Designing a minibinder against a recombinase catalytic domain

A phenylalanine sits on a helix of the target, with hydrophobic neighbours on one side and arginines on the other. The target is a resolvase/invertase-type recombinase catalytic domain-containing protein from Actinomycetes, possibly a single domain of it.

Target sequence: MTSIVGYARVSTREQNPAAQEAELRAAGAMRVFVDRGESSRVRDRPQWIACLDYLREGDTLVVRRLDRIAGSEKMAIETINDLAERGVNIRSLSEPDIDTTTPMGRALFGIVAVFAQLRVDRG

Starting binder, 78 residues: SDFTNDELFRLMLDLFIEAIRLGREEKRAGRRPFTEDELFDELMRRQNIEGSRSGREVLRALFPEFYAVFRQAYAEAQ

A model of the two together, with the target as the first chain:
Amino acid sequence: MTSIVGYARVSTREQNPAAQEAELRAAGAMRVFVDRGESSRVRDRPQWIACLDYLREGDTLVVRRLDRIAGSEKMAIETINDLAERGVNIRSLSEPDIDTTTPMGRALFGIVAVFAQLRVDRG
Amino acid sequence: SDFTNDELFRLMLDLFIEAIRLGREEKRAGRRPFTEDELFDELMRRQNIEGSRSGREVLRALFPEFYAVFRQAYAEAQ
């Protein structure tokens, strides 16, 4: 059994803070976790932590944009690798080619690994 | 270098998205997949980085591994 789970991060300046949640539910999310604030740091995202604890292998995490779960390249690599290790798919509504439930979209995990290697080699 | 790590990551993601779109188009048309060199040149053109020598050199160095990921995904899309 697989579930669609939504994660949203809304800034305090968002004019329509419910819009992100509504989009995720329209995409099929049965549960949506919402963090408020400008910071993408893990310690400022308690609902992200709760979301990760809720997710199970085979589930699909849906976000509006990838930048909702990662505010930097390092964080994006770590987050995407963690999802891959858990066997959790990711879909981005604004970046629809980013969808690991599709055969070609699943290549995202490989691309992140390539970039992680490039980062090590440069640095 | 013309790029920070965050800029390179975003560029890699954009190249991945474009490669996915191109791969789907080739599959639908029944055409053979791009070779590594063909795909590299097409992506550089579409991303408008043909004039950035430093950017092209960085991307060219990692492209064999990028292409390997692309070709595996292309084969699995059937």
């Amino acid at each position: 059994m697989t579930s669609i789970v939504g994660y949203a991060r809304v800034s305090t300046r968002e004019q329509n803070p419910a819009a992100q949640e509504a989009e995720l539910r329209a995409a099929g999310a049965m549960r949506v976790f919402v963090d408020r604030g400008e910071s993408s740091r893990v310690r400022d995202r308690p609902q992200w932590i709760a979301c990760l604890d809720y997710l199970r292998e085979g589930d699909t995490l849906v976000v509006r944009r990838l930048d909702r779960i990662a505010g930097s390249e390092k964080m994006a690599i770590e987050t995407i690798n963690d999802l891959a290790e858990r066997g959790v798919n990711i879909r981005s509504l604004s970046e629809p080619d980013i969808d690991t439930t599709t055969p070609m979209g699943r290549a995202l995990f490989g691309i992140v690994a390539v970039f992680a290697q490039l980062r090590v080699d440069r640095g | 270098s013309d790029f920070t790590n965050d800029e390179l990551f975003r560029l890699m993601l954009d190249l991945f998205i474009e490669a996915i779109r191109l791969g789907r188009e080739e599959k639908r048309a029944g055409r053979r997949p791009f070779t590594e060199d063909e795909l590299f040149d097409e992506l550089m053109r579409r991303q408008n980085i043909e004039g950035s020598r430093s950017g092209r050199e960085v991307l060219r160095a990692l492209f064999p591994e990028f292409y390997a990921v692309f070709r595996q995904a292309y084969a699995e899309a059937q």

That phenylalanine is Phe115. The binder's first helix runs across it toward target Asp97, while its third helix lies along the target from Met104 to Leu118. All structures and outcomes here are computed, and none has been confirmed by experiment. Each step makes one or more swaps in the current lead, the best binder so far.

Does predicted binding rise after swapping Phe9 to Val? No, it falls sharply. In the first helix, Phe9 nestles among target Glu73, Ala76, Ile77, Val112 and Phe115. With valine the binder cannot be placed reliably, probably because so short a side chain leaves this space unfilled.

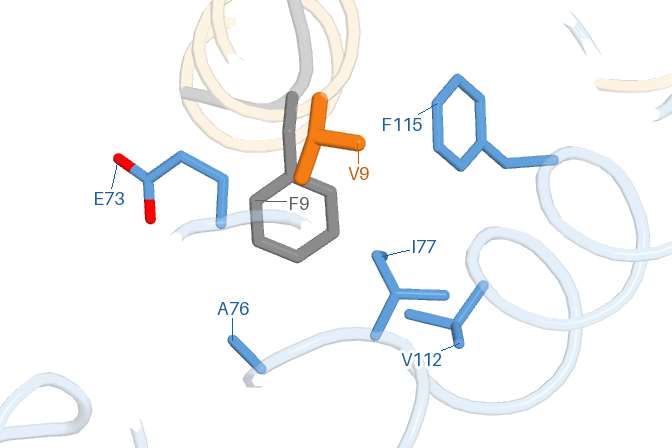
Phe9 to Val, with the old side chain gray, the new one orange, and target Glu73, Ala76, Ile77, Val112 and Phe115 blue. Here and below, any dashes link polar atoms that lie close in one sampled model; the text counts only contacts that most of the models share.

Does Val58 to Glu compromise recognition of the target? No, predicted recognition is essentially unaffected. This third-helix valine only grazes target Leu118 and Arg122. Glutamate forms a salt bridge with Arg122, and binder Phe3 and Asn5 gain hydrogen bonds to it. These polar links bring no clear benefit, and the swap is not kept.

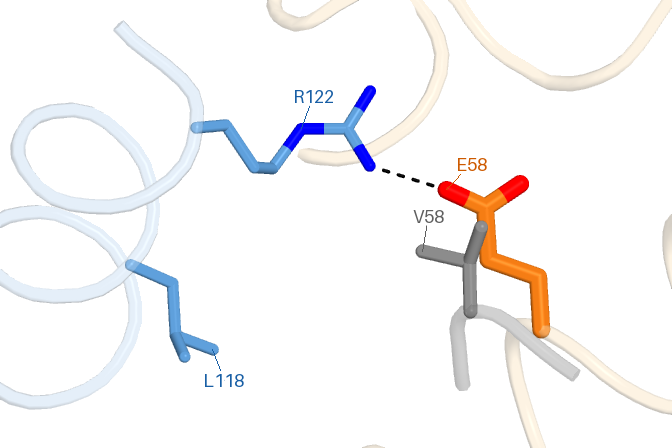
Val58 to Glu, beside target Leu118 and Arg122.

Does the Phe16 to Lys variant hold the target more tightly? Seemingly not; its predicted grip loosens greatly. The first-helix ring rests against target Gly105, Ala107, Leu108 and Ile111. Lysine yields no dependable complex, plausibly because burying a charge on this nonpolar surface is costly.

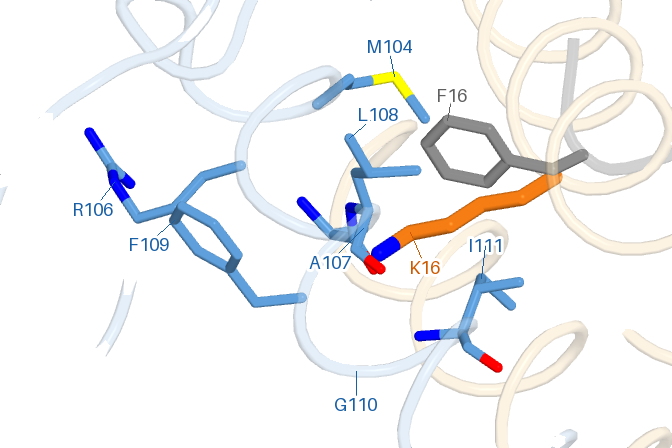
Phe16 to Lys, overlaid on the earlier pose, near target Ala107, Leu108 and Ile111.

Is binding predicted to rise with Asn5 to Asp, Phe16 to Tyr and Ala68 to Pro together? No, it falls. In the first helix, Asp5 trades contact with target Glu73 for salt bridges to Arg119 and Arg122. Tyr16 retains the hydrophobic contacts and hydrogen bonds to the backbone of target Gly105, but binder Asp6 loses its bond to the Glu73 backbone. Position 68 makes no steady contact, though proline may strain the third helix. No single swap can be blamed.

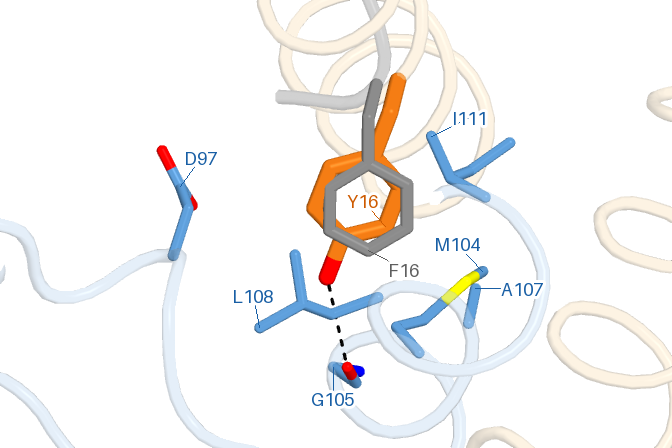
Phe16 to Tyr, among target Gly105, Ala107, Leu108 and Ile111.

Does Phe3 to Glu impair recognition? Yes, modelled recognition suffers. Phe3, in the opening loop, brushes target Arg122, whereas glutamate finds no lasting partner. Binder Asp2 gains a salt bridge to target Arg119, and binder Phe16 loses touch with Gly105. These small shifts do not clearly explain the decline.

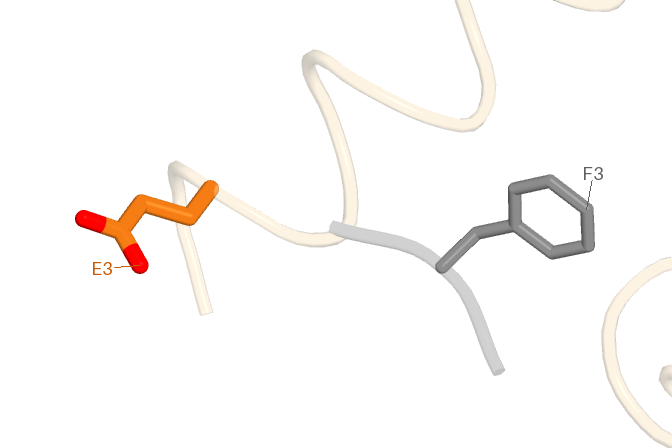
Phe3 to Glu, with the old binder overlaid on the new pose and no target residue nearby.

Does a variant combining Asn5 to Asp, Ala73 to Val and Tyr74 to Phe hold on more tightly? Apparently not; its computed grip is far looser. In the current lead, Asn5 meets target Glu73, while third-helix Ala73 and, faintly, Tyr74 meet target Met104. The variant has no trustworthy placement. Valine might crowd Met104, but the swaps cannot be separated here.

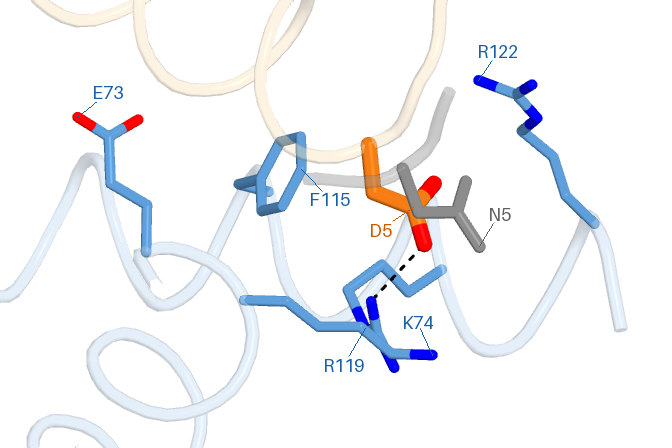
Asn5 to Asp, with target Glu73, Phe115, Arg119 and Arg122.

Does predicted binding increase after Arg21 to Lys, Leu62 to Arg and Phe66 to Arg? No, it drops steeply, leaving no reliable complex. First-helix Arg21 pairs with target Asp97, and third-helix Leu62 and Phe66 cover target Leu118 and Ile111. Putting charges against those nonpolar residues is a likely cause, though no swap is tested alone.

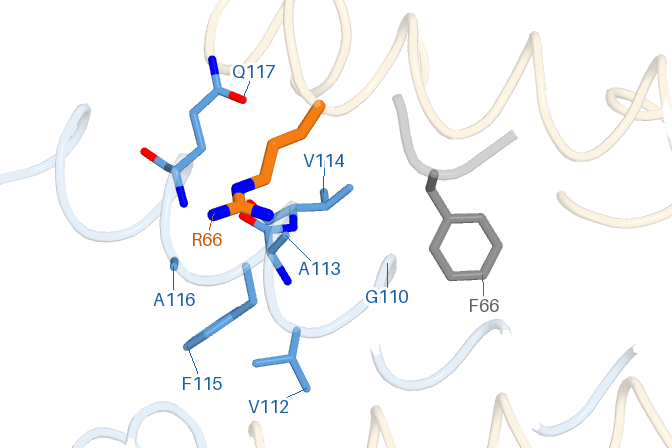
Phe66 to Arg, overlaid on the earlier pose, near target Gly110, Val114 and Phe115.

Does Ala19 to Ser compromise recognition? No, predicted recognition improves greatly, and this variant becomes the current lead. Neither side chain at this first-helix position steadily touches the target, so the contacts do not explain the gain. The added hydroxyl may act indirectly, within the binder.

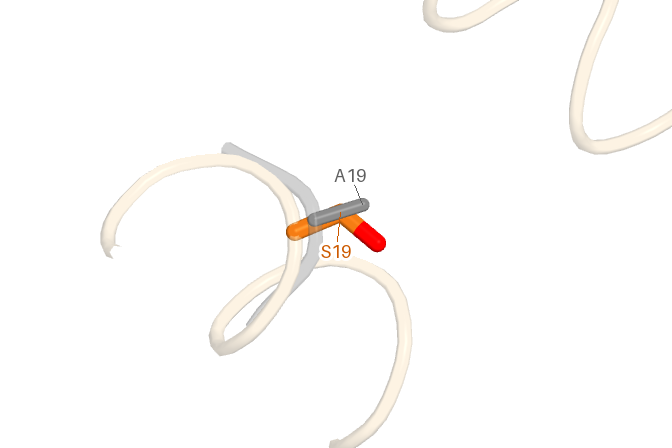
Ala19 to Ser, with no target residue close enough to show.

Does Leu8 to Glu give a tighter hold? Seemingly not; the modelled hold is much weaker. First-helix Leu8 leans on target Phe115, and glutamate exchanges that contact for a salt bridge to Arg122. Binder Arg24 gains a hydrogen bond to target Thr102, but binder Tyr74 and Ala77 leave target Met104 and Pro103. In this setting the polar gains appear not to repay the lost packing.

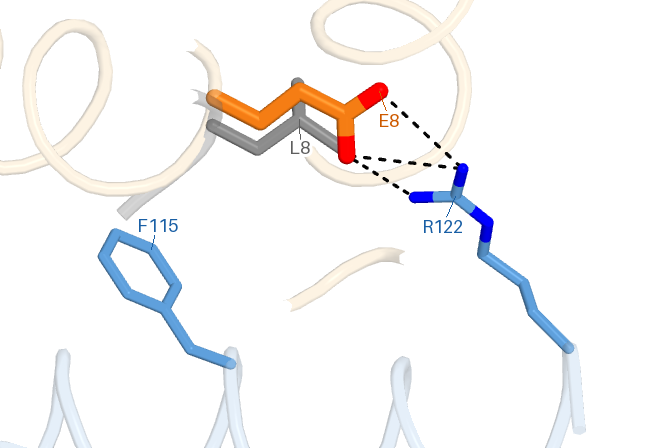
Leu8 to Glu, beside target Phe115 and Arg122.

Does computed binding rise after Leu8 to Met? No, it falls a long way. Methionine is also hydrophobic and still reaches target Phe115, so the contacts offer little explanation. Its flexible, unbranched chain may fit less snugly than leucine.

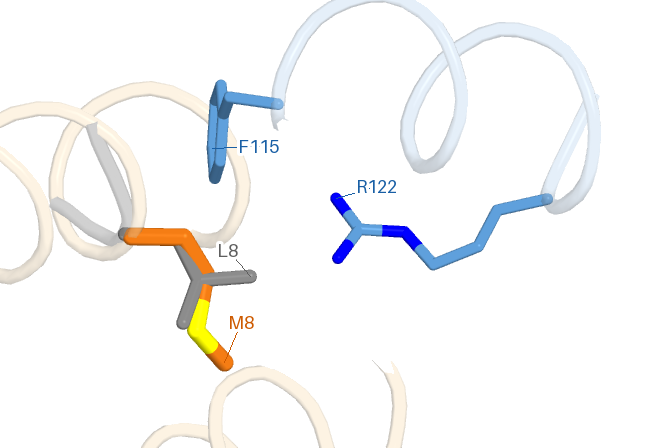
Leu8 to Met, beside target Phe115 and Arg122.

Does Leu13 to Ala harm recognition? Yes, predicted recognition is badly compromised. In the current lead, this first-helix leucine only skims target Leu66, Ile98 and Leu108, yet alanine leaves the binder without a convincing placement. Leucine's bulk may fill space between those residues or support its own neighbours.

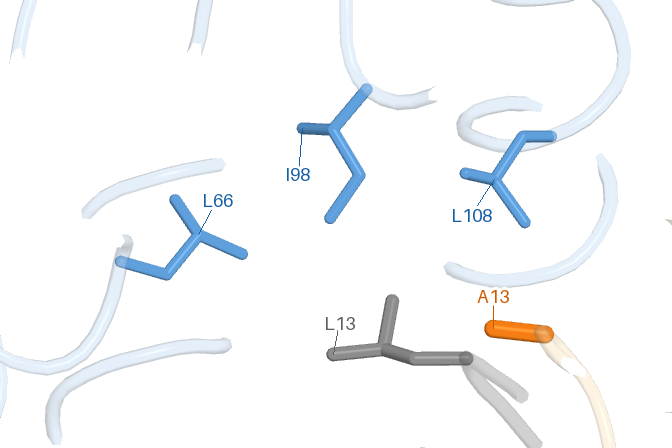
Leu13 to Ala, with target Leu66, Ile98 and Leu108.

Does the Ile17 to Ala variant grip more tightly? Seemingly yes; its predicted grip improves, making it the current lead. First-helix Ile17 lies against target Asp97 and Ile98, while alanine just reaches Asp97. The third helix also resettles: binder Val58, Ala61 and Leu62 pick up target Phe115, Leu118 and Ile111 respectively, and some earlier contacts with target Gly110, Val114 and Leu118 disappear. The gain may come from this altered seating.

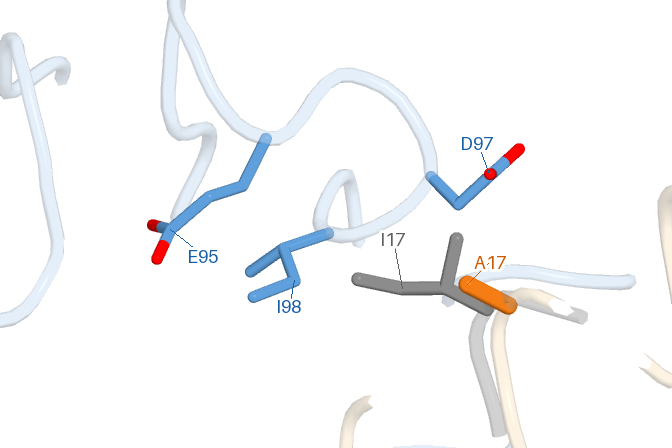
Ile17 to Ala, near target Glu95, Asp97 and Ile98.

Is binding expected to rise after Ser1 to Leu? No, it falls. Ser1 hydrogen bonds to target Arg122 in the starting design, but it has no steady partner in the current lead, and leucine finds none either. The contacts leave this loss unexplained.

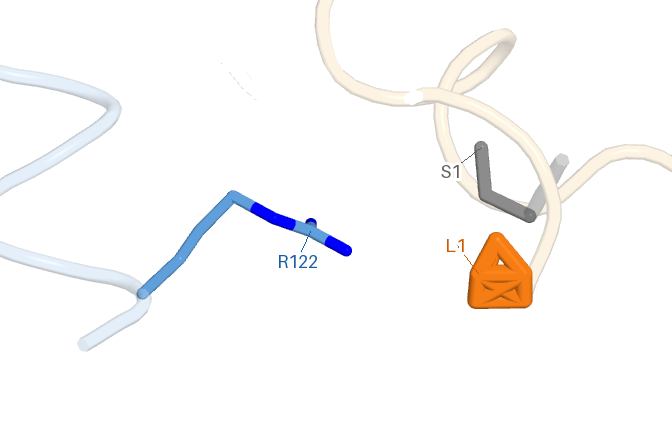
Ser1 to Leu, with target Arg122.

Does Leu8 to Glu compromise recognition now that Ala17 is in place? Yes, severely, according to the prediction. Leu8 still lies against target Phe115, and with glutamate no credible complex emerges. The altered seating does not seem enough to accommodate a charge here.

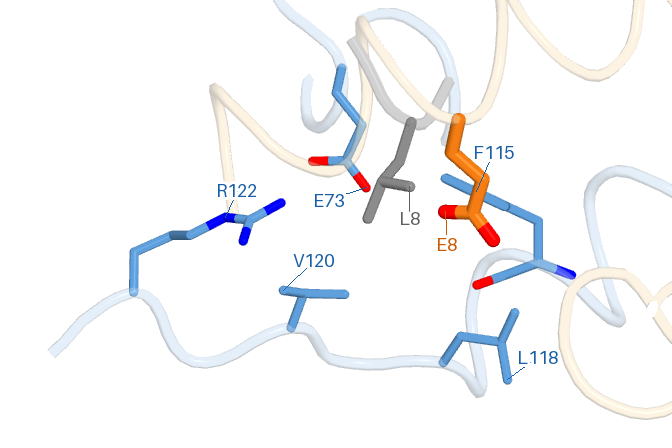
Leu8 to Glu, overlaid on the earlier pose, near target Glu73, Phe115, Leu118 and Arg122.

Does combining Leu8 to Glu, Phe16 to Tyr and Ala17 to Leu tighten the hold? Seemingly yes; the predicted hold is firmer, and all three swaps enter the current lead. Glu8 now preserves the contact with target Phe115 while forming salt bridges to Arg119 and Arg122. Tyr16 keeps the ring's contacts with target Asp97, Leu108 and Ile111, adds Ile98, and hydrogen bonds to the Asp97 backbone. Leu17 extends across target Glu95, Asp97 and Ile98, and binder Phe9 and Arg10 gain contact with target Asp67. Since Glu8 alone is harmful, the swaps appear to depend on one another, and none earns sole credit.

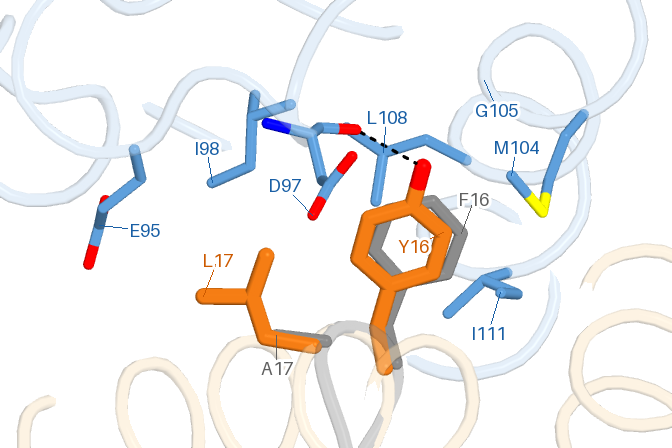
Phe16 to Tyr and Ala17 to Leu, with target Glu95, Asp97, Ile98, Leu108 and Ile111.

Does predicted binding rise after Asn5 to Asp alone? No, it stays about flat, so asparagine remains. Asn5 touches target Glu73 and hydrogen bonds to Arg119. Aspartate makes a salt bridge with Arg119 but brings a negative charge close to Glu73, and the effects may cancel.

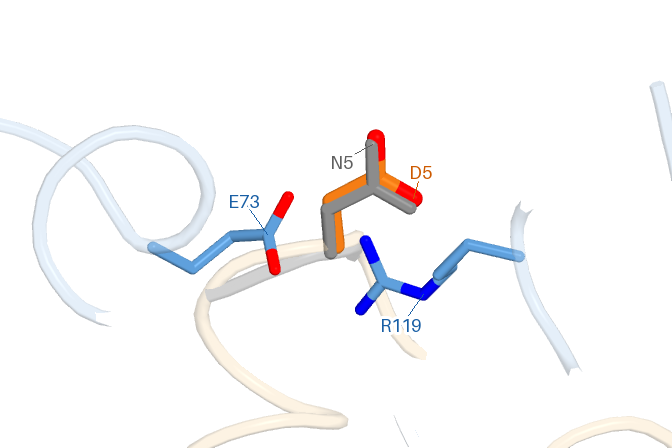
Asn5 to Asp, with target Glu73 and Arg119.

Does Asn48 to Gly compromise recognition? Yes, modelled recognition deteriorates greatly. This loop position has no steady target contact in either form, yet binder Phe9 and Arg10 both lose target Asp67, including the Arg10 salt bridge. Glycine's flexibility may disturb how the helices are presented.

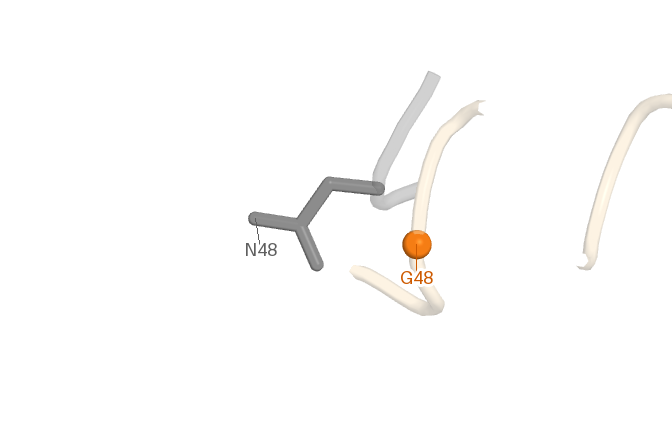
Asn48 to Gly, with no target residue close enough to show.

Does the Asp6 to Arg variant hold the target more firmly? Seemingly not; its predicted grip is far weaker, with no reliable placement. First-helix Asp6 sits against target Glu73 and hydrogen bonds to its backbone. Although arginine complements a glutamate's charge, its long side chain cannot accept a backbone hydrogen bond, which may matter more here.

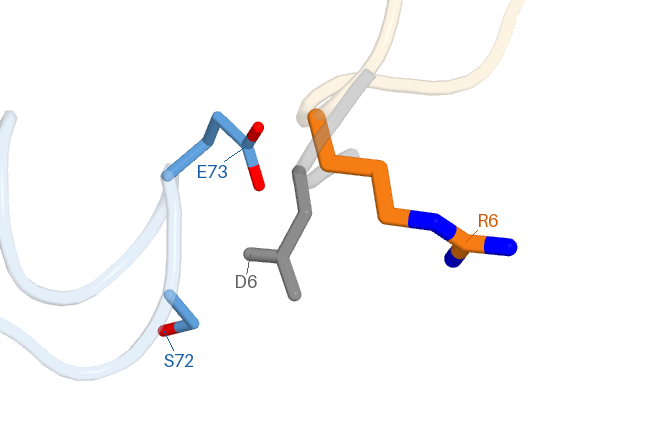
Asp6 to Arg, beside target Ser72 and Glu73.

The best design overall carries Leu8 to Glu, Phe16 to Tyr, Ile17 to Leu (by way of alanine) and Ala19 to Ser. It is predicted to bind far better than the start, with a confidently modelled interface.

Final binder: SDFTNDEEFRLMLDLYLESIRLGREEKRAGRRPFTEDELFDELMRRQNIEGSRSGREVLRALFPEFYAVFRQAYAEAQ

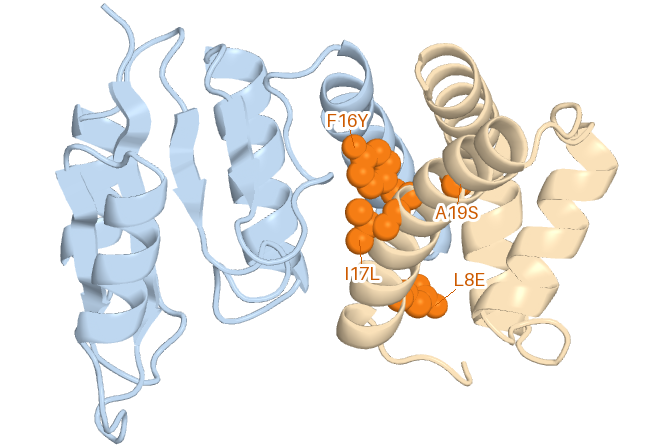
The final complex, with the target pale blue, the binder pale orange and side chains that differ from the start as orange spheres.

For this target, the predictions favor a helix with a bulky hydrophobic centre. Binder position 9 suits a large ring between target Ile77 and Phe115, position 13 prefers leucine to alanine, and position 16 suits an aromatic over target Leu108 and Ile111. In the best design, binder Met12, Val58, Leu62 and Phe66 add cover around target Ile111 and Phe115, while binder Ile20, Val69 and Ala73 surround target Met104.

At the edges, the favored design has Asp6 bonded to the target's Glu73 backbone, Arg10 paired with target Asp67 and Glu95, and Arg24 paired with target Asp97. Binder Glu8, facing the target's arginines, is favored only in the company of Tyr16 and Leu17; otherwise leucine does better there. Away from the interface, the predictions prefer binder Ser19 and Asn48.

They disfavor shrinking binder positions 9 or 13 and placing positive charge at 6 or 16. They also caution against counting on an extra salt bridge, which by itself brings no predicted gain at binder positions 5, 8 or 58.